Q: The most distinctive residue at this site is a cysteine, the catalytic one of the target, a sortase from Actinomycetota. What does an 83-residue minibinder meet there?
Target sequence: MLPSYSANATSLIQAKTYKRVGTLSISKLKVTSPIYMGITDDVFNRGIGQWPGSAKPGTRGNLVLGGHRTSAQREFADIDRLRGGDIISISLGTKTHKYVVTGHMIVKPTSVWITDQTSSATLTLFSCHPKGKITSRYVVRAVLRT
Starting binder sequence: MSREEFAKALEELEKSGGDKEALKKVVKYLREEKVEALSVAFILLFVVKVTGNKDIAKALDALAGKDATIDEIIEELEEIVSR

The two are predicted to dock like this:
């Protein structure tokens, strides 16, 4: 059974504990950043946040990550330079999972489907769009490279 | 508003599918705590997902077409929850 993407509200807030999920690396963009579980300001001020209940790195399902474009952290400032075929790596311990970018989208704030479970191992990077605004979302999709 | 109260409001929204008092608390939290853009984006996505509230979804889509600021979005949400 695929994991639920509707995490309970407590798990959305509990990210205050800063549970480390792994490290995101995008060599093309020279980005290396910790990933923490959660989607609160505290998490995003420390690194990249994983939507609670989304898939674990390297597994089937939709792994949903958020990051800043314009604040001091700016991990996702240049994700709009990613193209099909580019590599996004997520490391935890000695394991590294490589995802291959398949495309990008600019979506509405109400596009809840970007969090929907997938049957394949997908990665969804999510940030605000355009830079400095929250009226749209910039989304990058990638699939696990086996 | 405390993080515990906010978390409880989100839980009530998810359980109820749109409890009006819980929704008011979420909007109040966004205003009072000056929640940053990325977190606002995720919190509102959660709200739309769990409530299916068409008034909120319609307002957010309209404001996206106008390139609205966070303050303008919160003002509109405050109007919707006060109805």
């Amino acid at each position: 059974m695929l994991p639920s993407y509707s995490a309970n509200a407590t798990s959305l807030i509990q990210a205050k504990t800063y549970k480390r999920v792994g490290t995101l690396s995008i060599s093309k963009l020279k980005v290396t950043s910790p990933i923490y579980m959660g989607i609160t300001d505290d998490v995003f001020n420390r690194g990249i946040g994983q939507w609670p209940g989304s898939a674990k790195p390297g597994t089937r399902g939709n792994l949903v990550l958020g990051g800043h474009r314009t604040s001091a952290q700016r991990e996702f400032a240049d994700i709009d330079r990613l193209r099909g075929g580019d590599i996004i790596s997520i490391s935890l311990g000695t394991k590294t999972h490589k995802y291959v970018v398949t495309g990008h989208m600019i979506v509405k704030p109400t596009s809840v489907w970007i969090t929907d479970q997938t049957s394949s191992a997908t990665l969804t990077l999510f940030s605000c769009h355009p830079k400095g605004k929250i009226t749209s979302r910039y989304v990058v999709r990638a699939v696990l490279r086996t | 508003m405390s993080r515990e109260e906010f978390a409880k409001a989100l839980e009530e929204l998810e359980k109820s599918g749109g409890d009006k008092e819980a929704l008011k608390k979420v909007v109040k939290y966004l205003r009072e705590e000056k929640v940053e853009a990325l977190s606002v984006a995720f919190i509102l996505l959660f709200v739309v997902k769990v409530t299916g509230n068409k008034d909120i979804a319609k307002a957010l889509d309209a404001l996206a077409g106008k390139d609205a600021t966070i303050d303008e979005i919160i003002e509109e949400l405050e109007e919707i929850v006060s109805r």

A: The cysteine is target C128, with H68 and R137 close by. Around them the target offers greasy surfaces (F44, W51, F126) and charged ones (D41, D42, R69, K133). The starting binder lays helix 3 across this region, while helix 1 touches the target's first residues and helix 4 reaches T110. Each edit is tried on the best design so far, the baseline. Structures and effects here are all computed predictions; nothing is measured.

Q: Trial 1 is A68K, in the binder's loop before helix 5. A68 only grazes target T135. What does a long, charged side chain do?

A: It is predicted to weaken binding strongly, so the baseline stays. The model gives K68 no dependable position, so its contacts can't be read. The old contact is too slight to explain so large a drop, and the cause stays open.

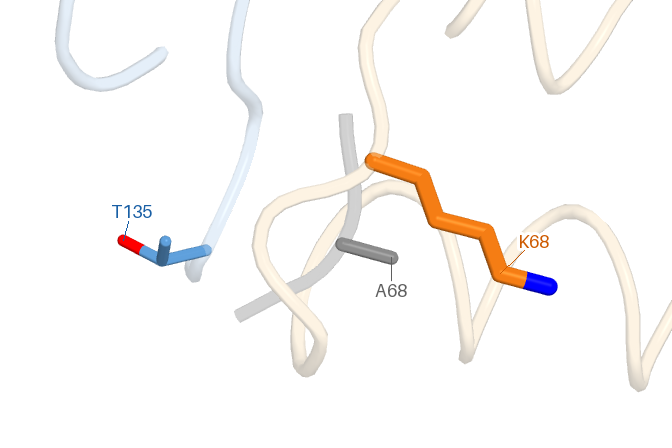
Close-up of A68K, with the old side chain in gray, the new one in orange and target T135 in blue. Here and below, any dashes link polar atoms that lie close in one sampled model; the text goes by what most predictions agree on, which may be fewer bonds.

Q: Trial 2 pairs L45Y on helix 3 with L60F on helix 4. Binder L45 lies against target W51, V112 and I114; L60 lies against T110. Do the aromatics help?

A: The predicted effect is strongly negative, and the baseline stays. Neither new side chain is placed reliably. Tyrosine brings a polar hydroxyl to a mostly greasy patch, which may contribute, but the pair can't be separated here.

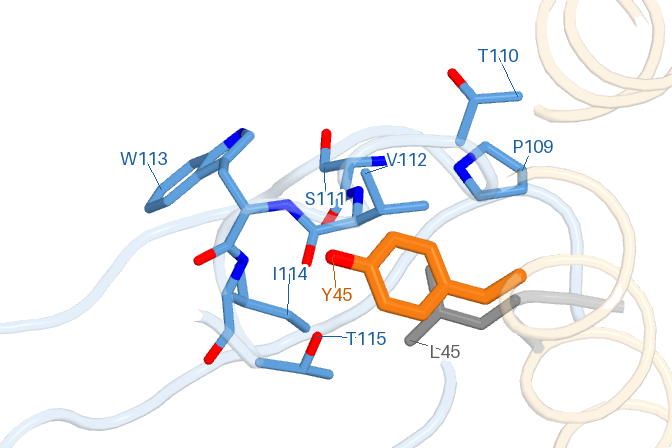
Close-up of L45Y laid onto the earlier design's pose, near target T110, V112 and I114.

Q: Trial 3 is E36K with L38P. Binder E36, in the loop before helix 3, makes a backbone hydrogen bond to target D41 but holds a like charge near it. L38, on helix 3, covers F44, G67 and H68. What changes?

A: Binding is predicted to be about the same, so the baseline stays. K36 keeps the backbone bond and removes the like charge; P38 keeps F44 and H68 but loses G67. Helix 1 also loses its contacts with A9. Relief of repulsion may offset the losses, though the pair leaves that unproven.

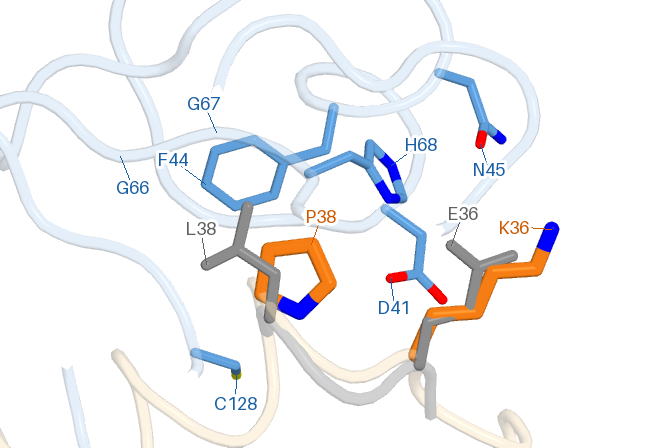
Close-up of L38P and E36K, with target D41, F44, G67 and H68.

Q: Trial 4 combines D61K on helix 4 with D67N in the following loop. Binder D61 hydrogen-bonds to target T110, and D67 forms a salt bridge with K133. What follows?

A: The pair is predicted to weaken binding strongly; the baseline holds. The model can't place either new residue with confidence. N67 has no charge with which to keep the salt bridge, a likely part of the loss, but each edit's share is unknown.

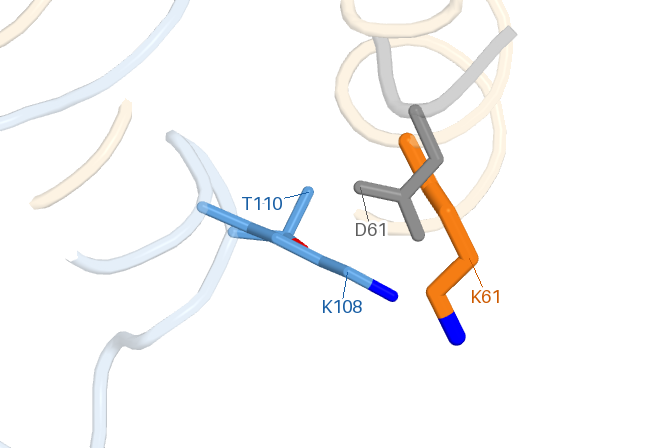
Close-up of D61K, with target K108 and T110.

Q: Trial 5 is L38R alone. L38 still rests on target F44, G67 and H68. Does a long, positive side chain suit that spot?

A: The predicted effect is negative, plainly though not drastically, and the baseline is unchanged. R38 has no reliable placement. The edit trades a greasy side chain for a positive charge in a region where the target already carries R69, which may be the cost.

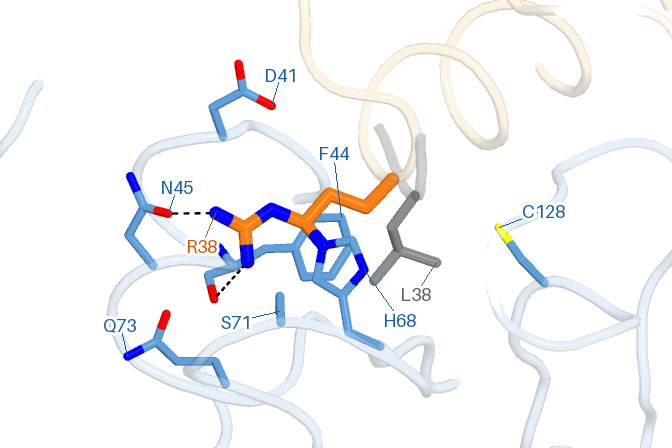
Close-up of L38R, with target F44, H68 and C128 among the residues drawn.

Q: Trial 6 is R3K, on helix 1. Binder R3 touches target I13 and forms a salt bridge with D42. Is lysine equivalent?

A: Nearly so: no real change is predicted, and the baseline stays. K3 keeps the salt bridge and gives up the contact with I13. Preserving the positive charge opposite D42 probably matters more than the lost contact.

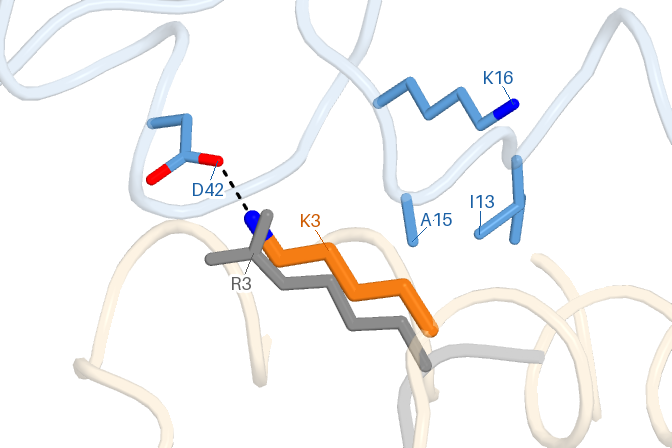
Close-up of R3K, with target I13 and D42.

Q: Trial 7 is F46Y, on helix 3. Binder F46 lies against target A9 and L12. What does one added hydroxyl do?

A: It is predicted to weaken binding, so the baseline remains. Y46 now lies against target I39, W51 and P52. Meanwhile binder F6 and A7 lose I13, and L10 loses A9. A polar hydroxyl among greasy neighbors is a likely penalty.

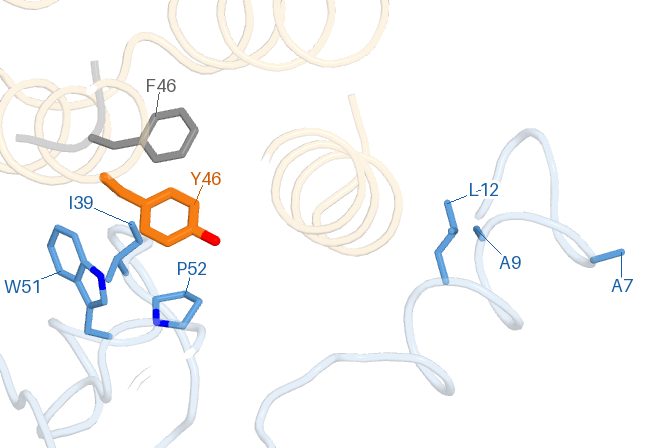
Close-up of F46Y, with target A9, L12, I39, W51 and P52.

Q: Trial 8 is D67T alone, in the loop after helix 4. Binder D67 holds its salt bridge with target K133. Can threonine stand in?

A: The predicted effect is negative; the baseline stays. T67 isn't placed reliably, but threonine is uncharged and can't form that salt bridge. As a single edit, it supports keeping an acid here in this pose.

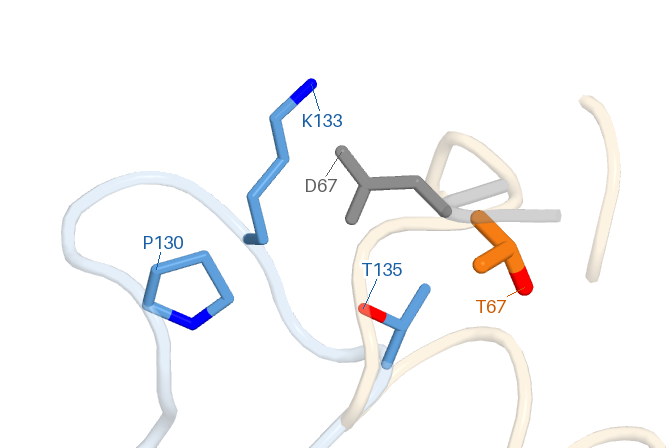
Close-up of D67T laid onto the earlier design's pose, with target K133 and T135.

Q: Trial 9 is L60F alone, on helix 4, where L60 touches target T110. Does the larger ring gain anything?

A: Predicted binding is about the same, and the baseline stays. F60 reaches target P109 as well as T110, but binder A41 loses contact with F126 and R137, so gains and losses may balance. Since L60F alone does little, the loss in trial 2 points toward L45Y or the combination.

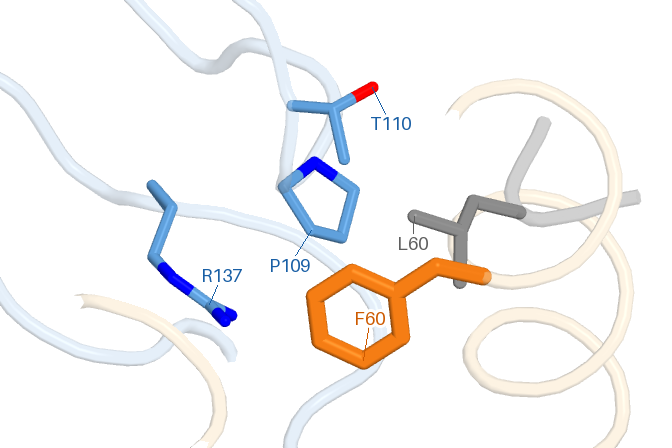
Close-up of L60F, with target P109, T110 and R137.

Q: Trial 10 sets two acids side by side at the start of helix 3: A37E and L38E. Binder A37 grazes target C128 and I134; L38 covers F44, G67 and H68. What happens?

A: The pair is predicted to strengthen binding, and it becomes the new baseline. E38 touches target H68, R69 and C128, and its side chain hydrogen-bonds to the backbone of R69, T70 and S71 and to the side chains of T70 and S71. E37 rests on I134. The pose shifts too: F6 moves from I13 to T40, and Y29 gains a hydrogen bond to D41. An acid beside R69 and polar residues is a plausible fit, though the edits come together.

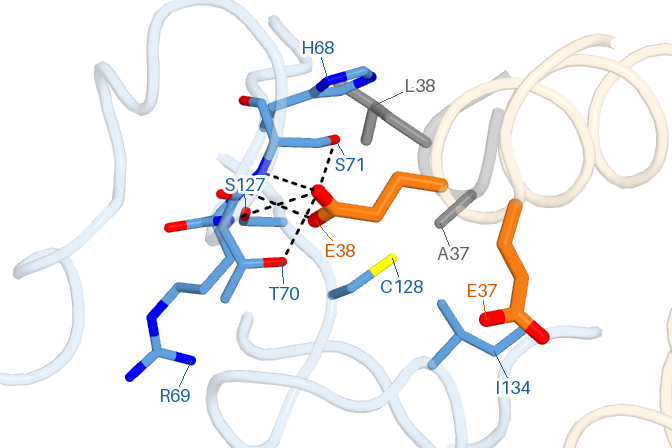
Close-up of L38E and A37E, with target H68, R69, T70, S71 and I134.

Q: On this baseline, trial 11 is E38F with K66E. Binder E38 has the contacts just described; K66, in the loop after helix 4, grazes target T135. Does a greasy ring do better?

A: The predicted effect is strongly negative; the baseline stays. F38 touches target F44, H68 and C128, but its side chain can't hydrogen-bond. Y29 loses D41, and E36 brings a like charge back near it. E66 makes no steady contact. Losing the polar network probably hurts, though K66E may share the blame.

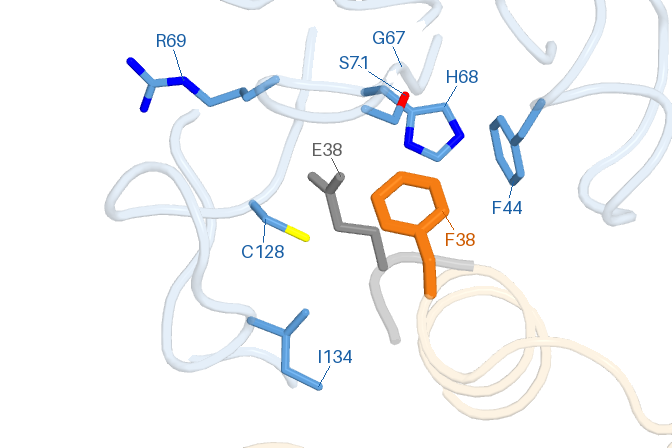
Close-up of E38F, with target F44, H68, R69, S71 and C128.

Q: Trial 12 is F46V on helix 3 with A57L on helix 4. In the current pose binder F46 lies against target I39, W51 and P52, and A57 grazes T110. Does trading bulk between them work?

A: The pair is predicted to weaken binding strongly, and the baseline holds. V46 keeps I39 and W51 but loses P52, while L57 gains contact with T110. The pose shifts, and Y29 loses D41. Valine's smaller surface probably fills the spot less well, but the edits can't be untangled.

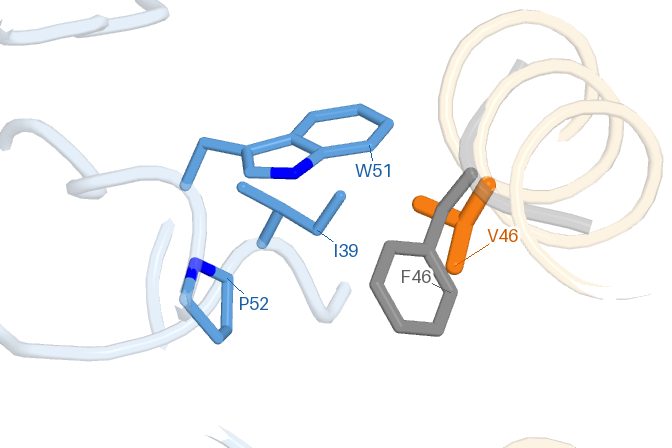
Close-up of F46V, with target I39, W51 and P52.

Q: Trial 13 is L10E on helix 1 with A41Q on helix 3. Binder L10 grazes target I39 and T40; the backbone of A41 hydrogen-bonds to R137. Do two polar side chains fit?

A: The predicted effect is strongly negative, so the baseline stays. Neither residue is placed dependably. An acid at 10 would lie in the neighborhood of target D41 and D42, a possible repulsion, but nothing here separates it from A41Q.

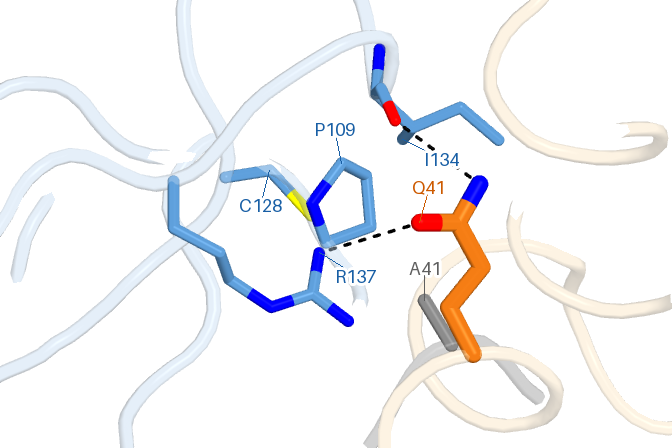
Close-up of A41Q, with target C128, I134 and R137.

Q: Trial 14 is E38R with F42W, both on helix 3. Binder E38 keeps its polar network; F42 lies against target F44, G66, G67, H68 and F126. What do these larger side chains do?

A: Together they are predicted to weaken binding strongly; the baseline is unchanged. The model settles on no reliable position for either. R38 reverses the charge near target R69, a likely cost. Whether tryptophan at 42 is harmful by itself remains unknown.

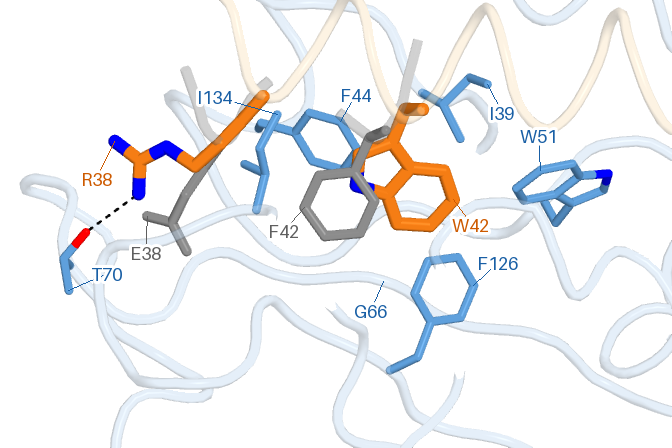
Close-up of F42W and E38R, with target F44, W51, T70 and F126.

Q: Trial 15 is E38G alone, removing the side chain that hydrogen-bonds around target R69, T70 and S71. How much does that side chain matter?

A: Its removal is predicted to weaken binding, and the baseline stays. G38 only grazes H68 and C128. The pose shifts, Y29 loses D41, and E36 loses a hydrogen bond to H68. With a single edit, the lost side-chain bonds are a likely cause.

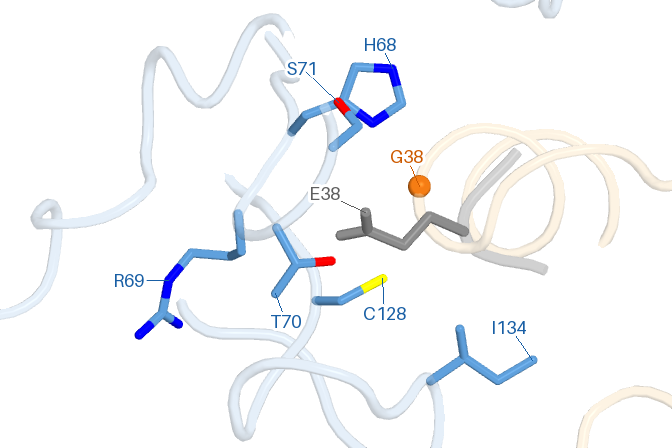
Close-up of E38G, with target H68, R69, T70, S71 and C128.

Q: Trial 16 is L10F on helix 1 with F46T on helix 3. Binder L10 grazes target I39 and T40; F46 covers I39, W51 and P52. Can the ring move from one helix to the other?

A: The predicted effect is negative, and the baseline remains. F10 merely grazes target L12. T46 retains I39 and W51 but loses P52. The pose shifts: F6 loses T40, although D67 regains its salt bridge with K133. Threonine is smaller and more polar than phenylalanine, a likely drawback, but L10F is not isolated.

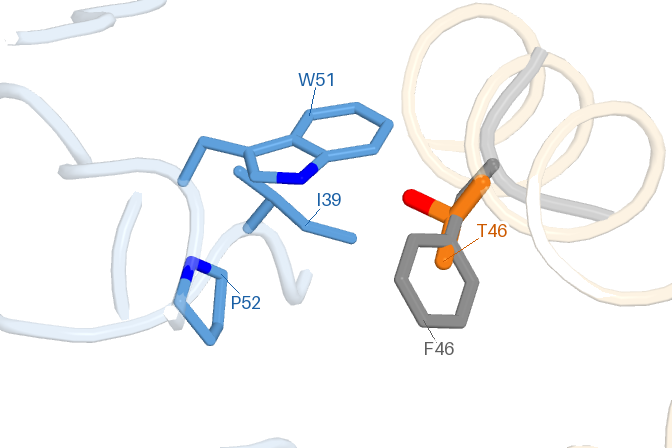
Close-up of F46T, with target I39, W51 and P52.

Q: Trial 17 is A41S, on helix 3. The backbone of binder A41 hydrogen-bonds to target R137. What does a small hydroxyl change?

A: It is predicted to strengthen binding, giving a new baseline. S41 keeps the backbone bond and adds a side-chain hydrogen bond to R137. F42 gains C128 and L45 gains R137, while D61 loses its bond to T110. A small polar group beside an arginine is a plausible reason.

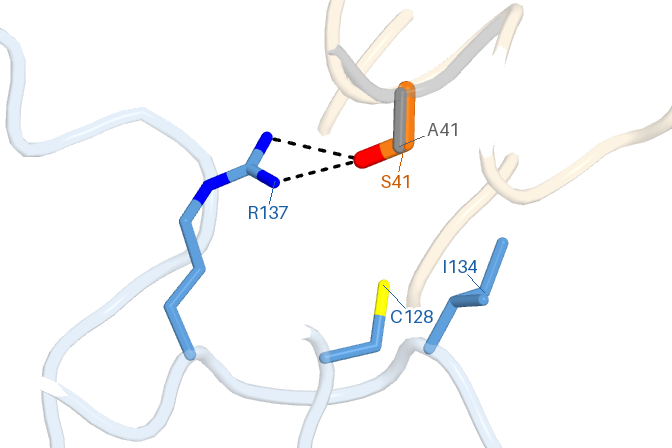
Close-up of A41S, with target C128, I134 and R137.

Q: Trial 18 returns to R3K, on helix 1. Binder R3 now touches target D42 and forms a salt bridge with it. Is the result the same as in trial 6?

A: No: this time the predicted effect is positive, and the edit joins the baseline. K3 still lies against D42, but the salt bridge is no longer seen. I43 gains I39. These contacts don't clearly explain the improvement.

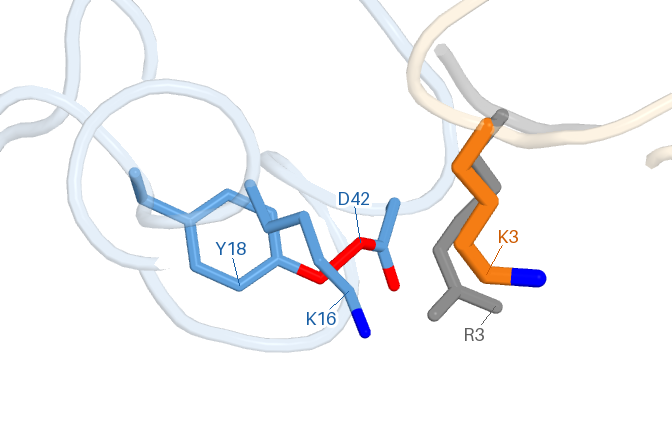
Close-up of R3K in the later pose, with target Y18 and D42.

Q: Trial 19 returns to A68K, in the loop before helix 5. A68 now has no steady target contact. Does lysine matter here?

A: Hardly: predicted binding is about the same, and the baseline stays. K68 makes no steady contact either; F42 trades S127 for H68, and L45 gains F126. A side chain clear of the target may simply have little effect, but the contrast with trial 1 remains unexplained.

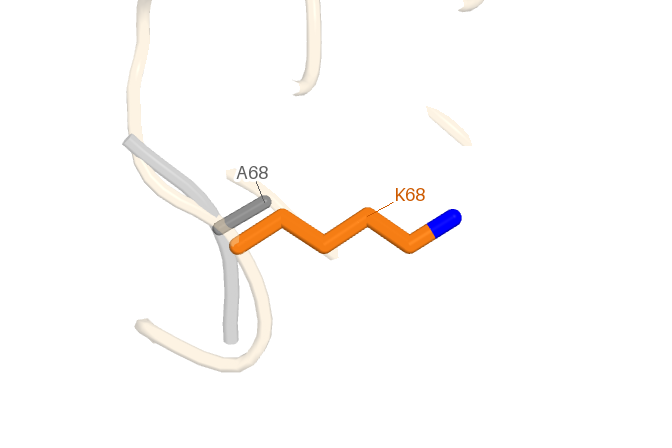
Close-up of A68K in the later pose, where no target residue is close enough to be drawn.

Q: Which design stands at the end?

A: The one from trial 18, carrying R3K, A37E, L38E and A41S. It is predicted to bind far better than the start.
Final binder sequence: MSKEEFAKALEELEKSGGDKEALKKVVKYLREEKVEEESVSFILLFVVKVTGNKDIAKALDALAGKDATIDEIIEELEEIVSR

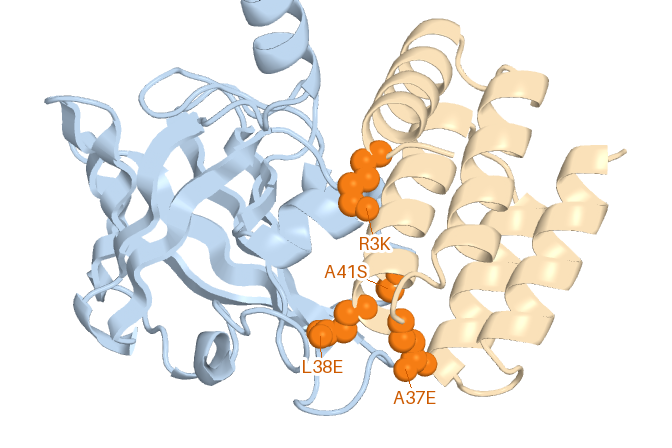
The whole final complex, target in pale blue and binder in pale orange, with the side chains that differ from the start as orange spheres.

Q: What, then, does this target want from a binder?

A: The predictions favor a helix 3 that mixes acid, small polar and greasy side chains. At 38, glutamate suits the edge formed by target H68, R69, T70 and S71: glycine there is predicted to be worse, and arginine or phenylalanine fares badly in pairs. At 41, serine suits R137; glutamine fails only alongside L10E, so its own effect is uncertain.

At 46, phenylalanine is favored against I39, W51 and P52. Tyrosine alone is predicted to weaken binding, and valine and threonine do so in pairs, so avoid added polarity and probably lost bulk. F42 and L45 supply more greasy contact, but their replacements are tested only in pairs.

Near D42, a positive residue at 3 is favored, with lysine equal or better depending on the pose. An acid at 67 helps in the starting pose, where it meets K133, but the final pose lacks that contact. Position 60 accepts leucine or phenylalanine in the starting pose. At 68, lysine ranges from strongly harmful to neutral, so a surface edit is best judged again whenever the pose changes.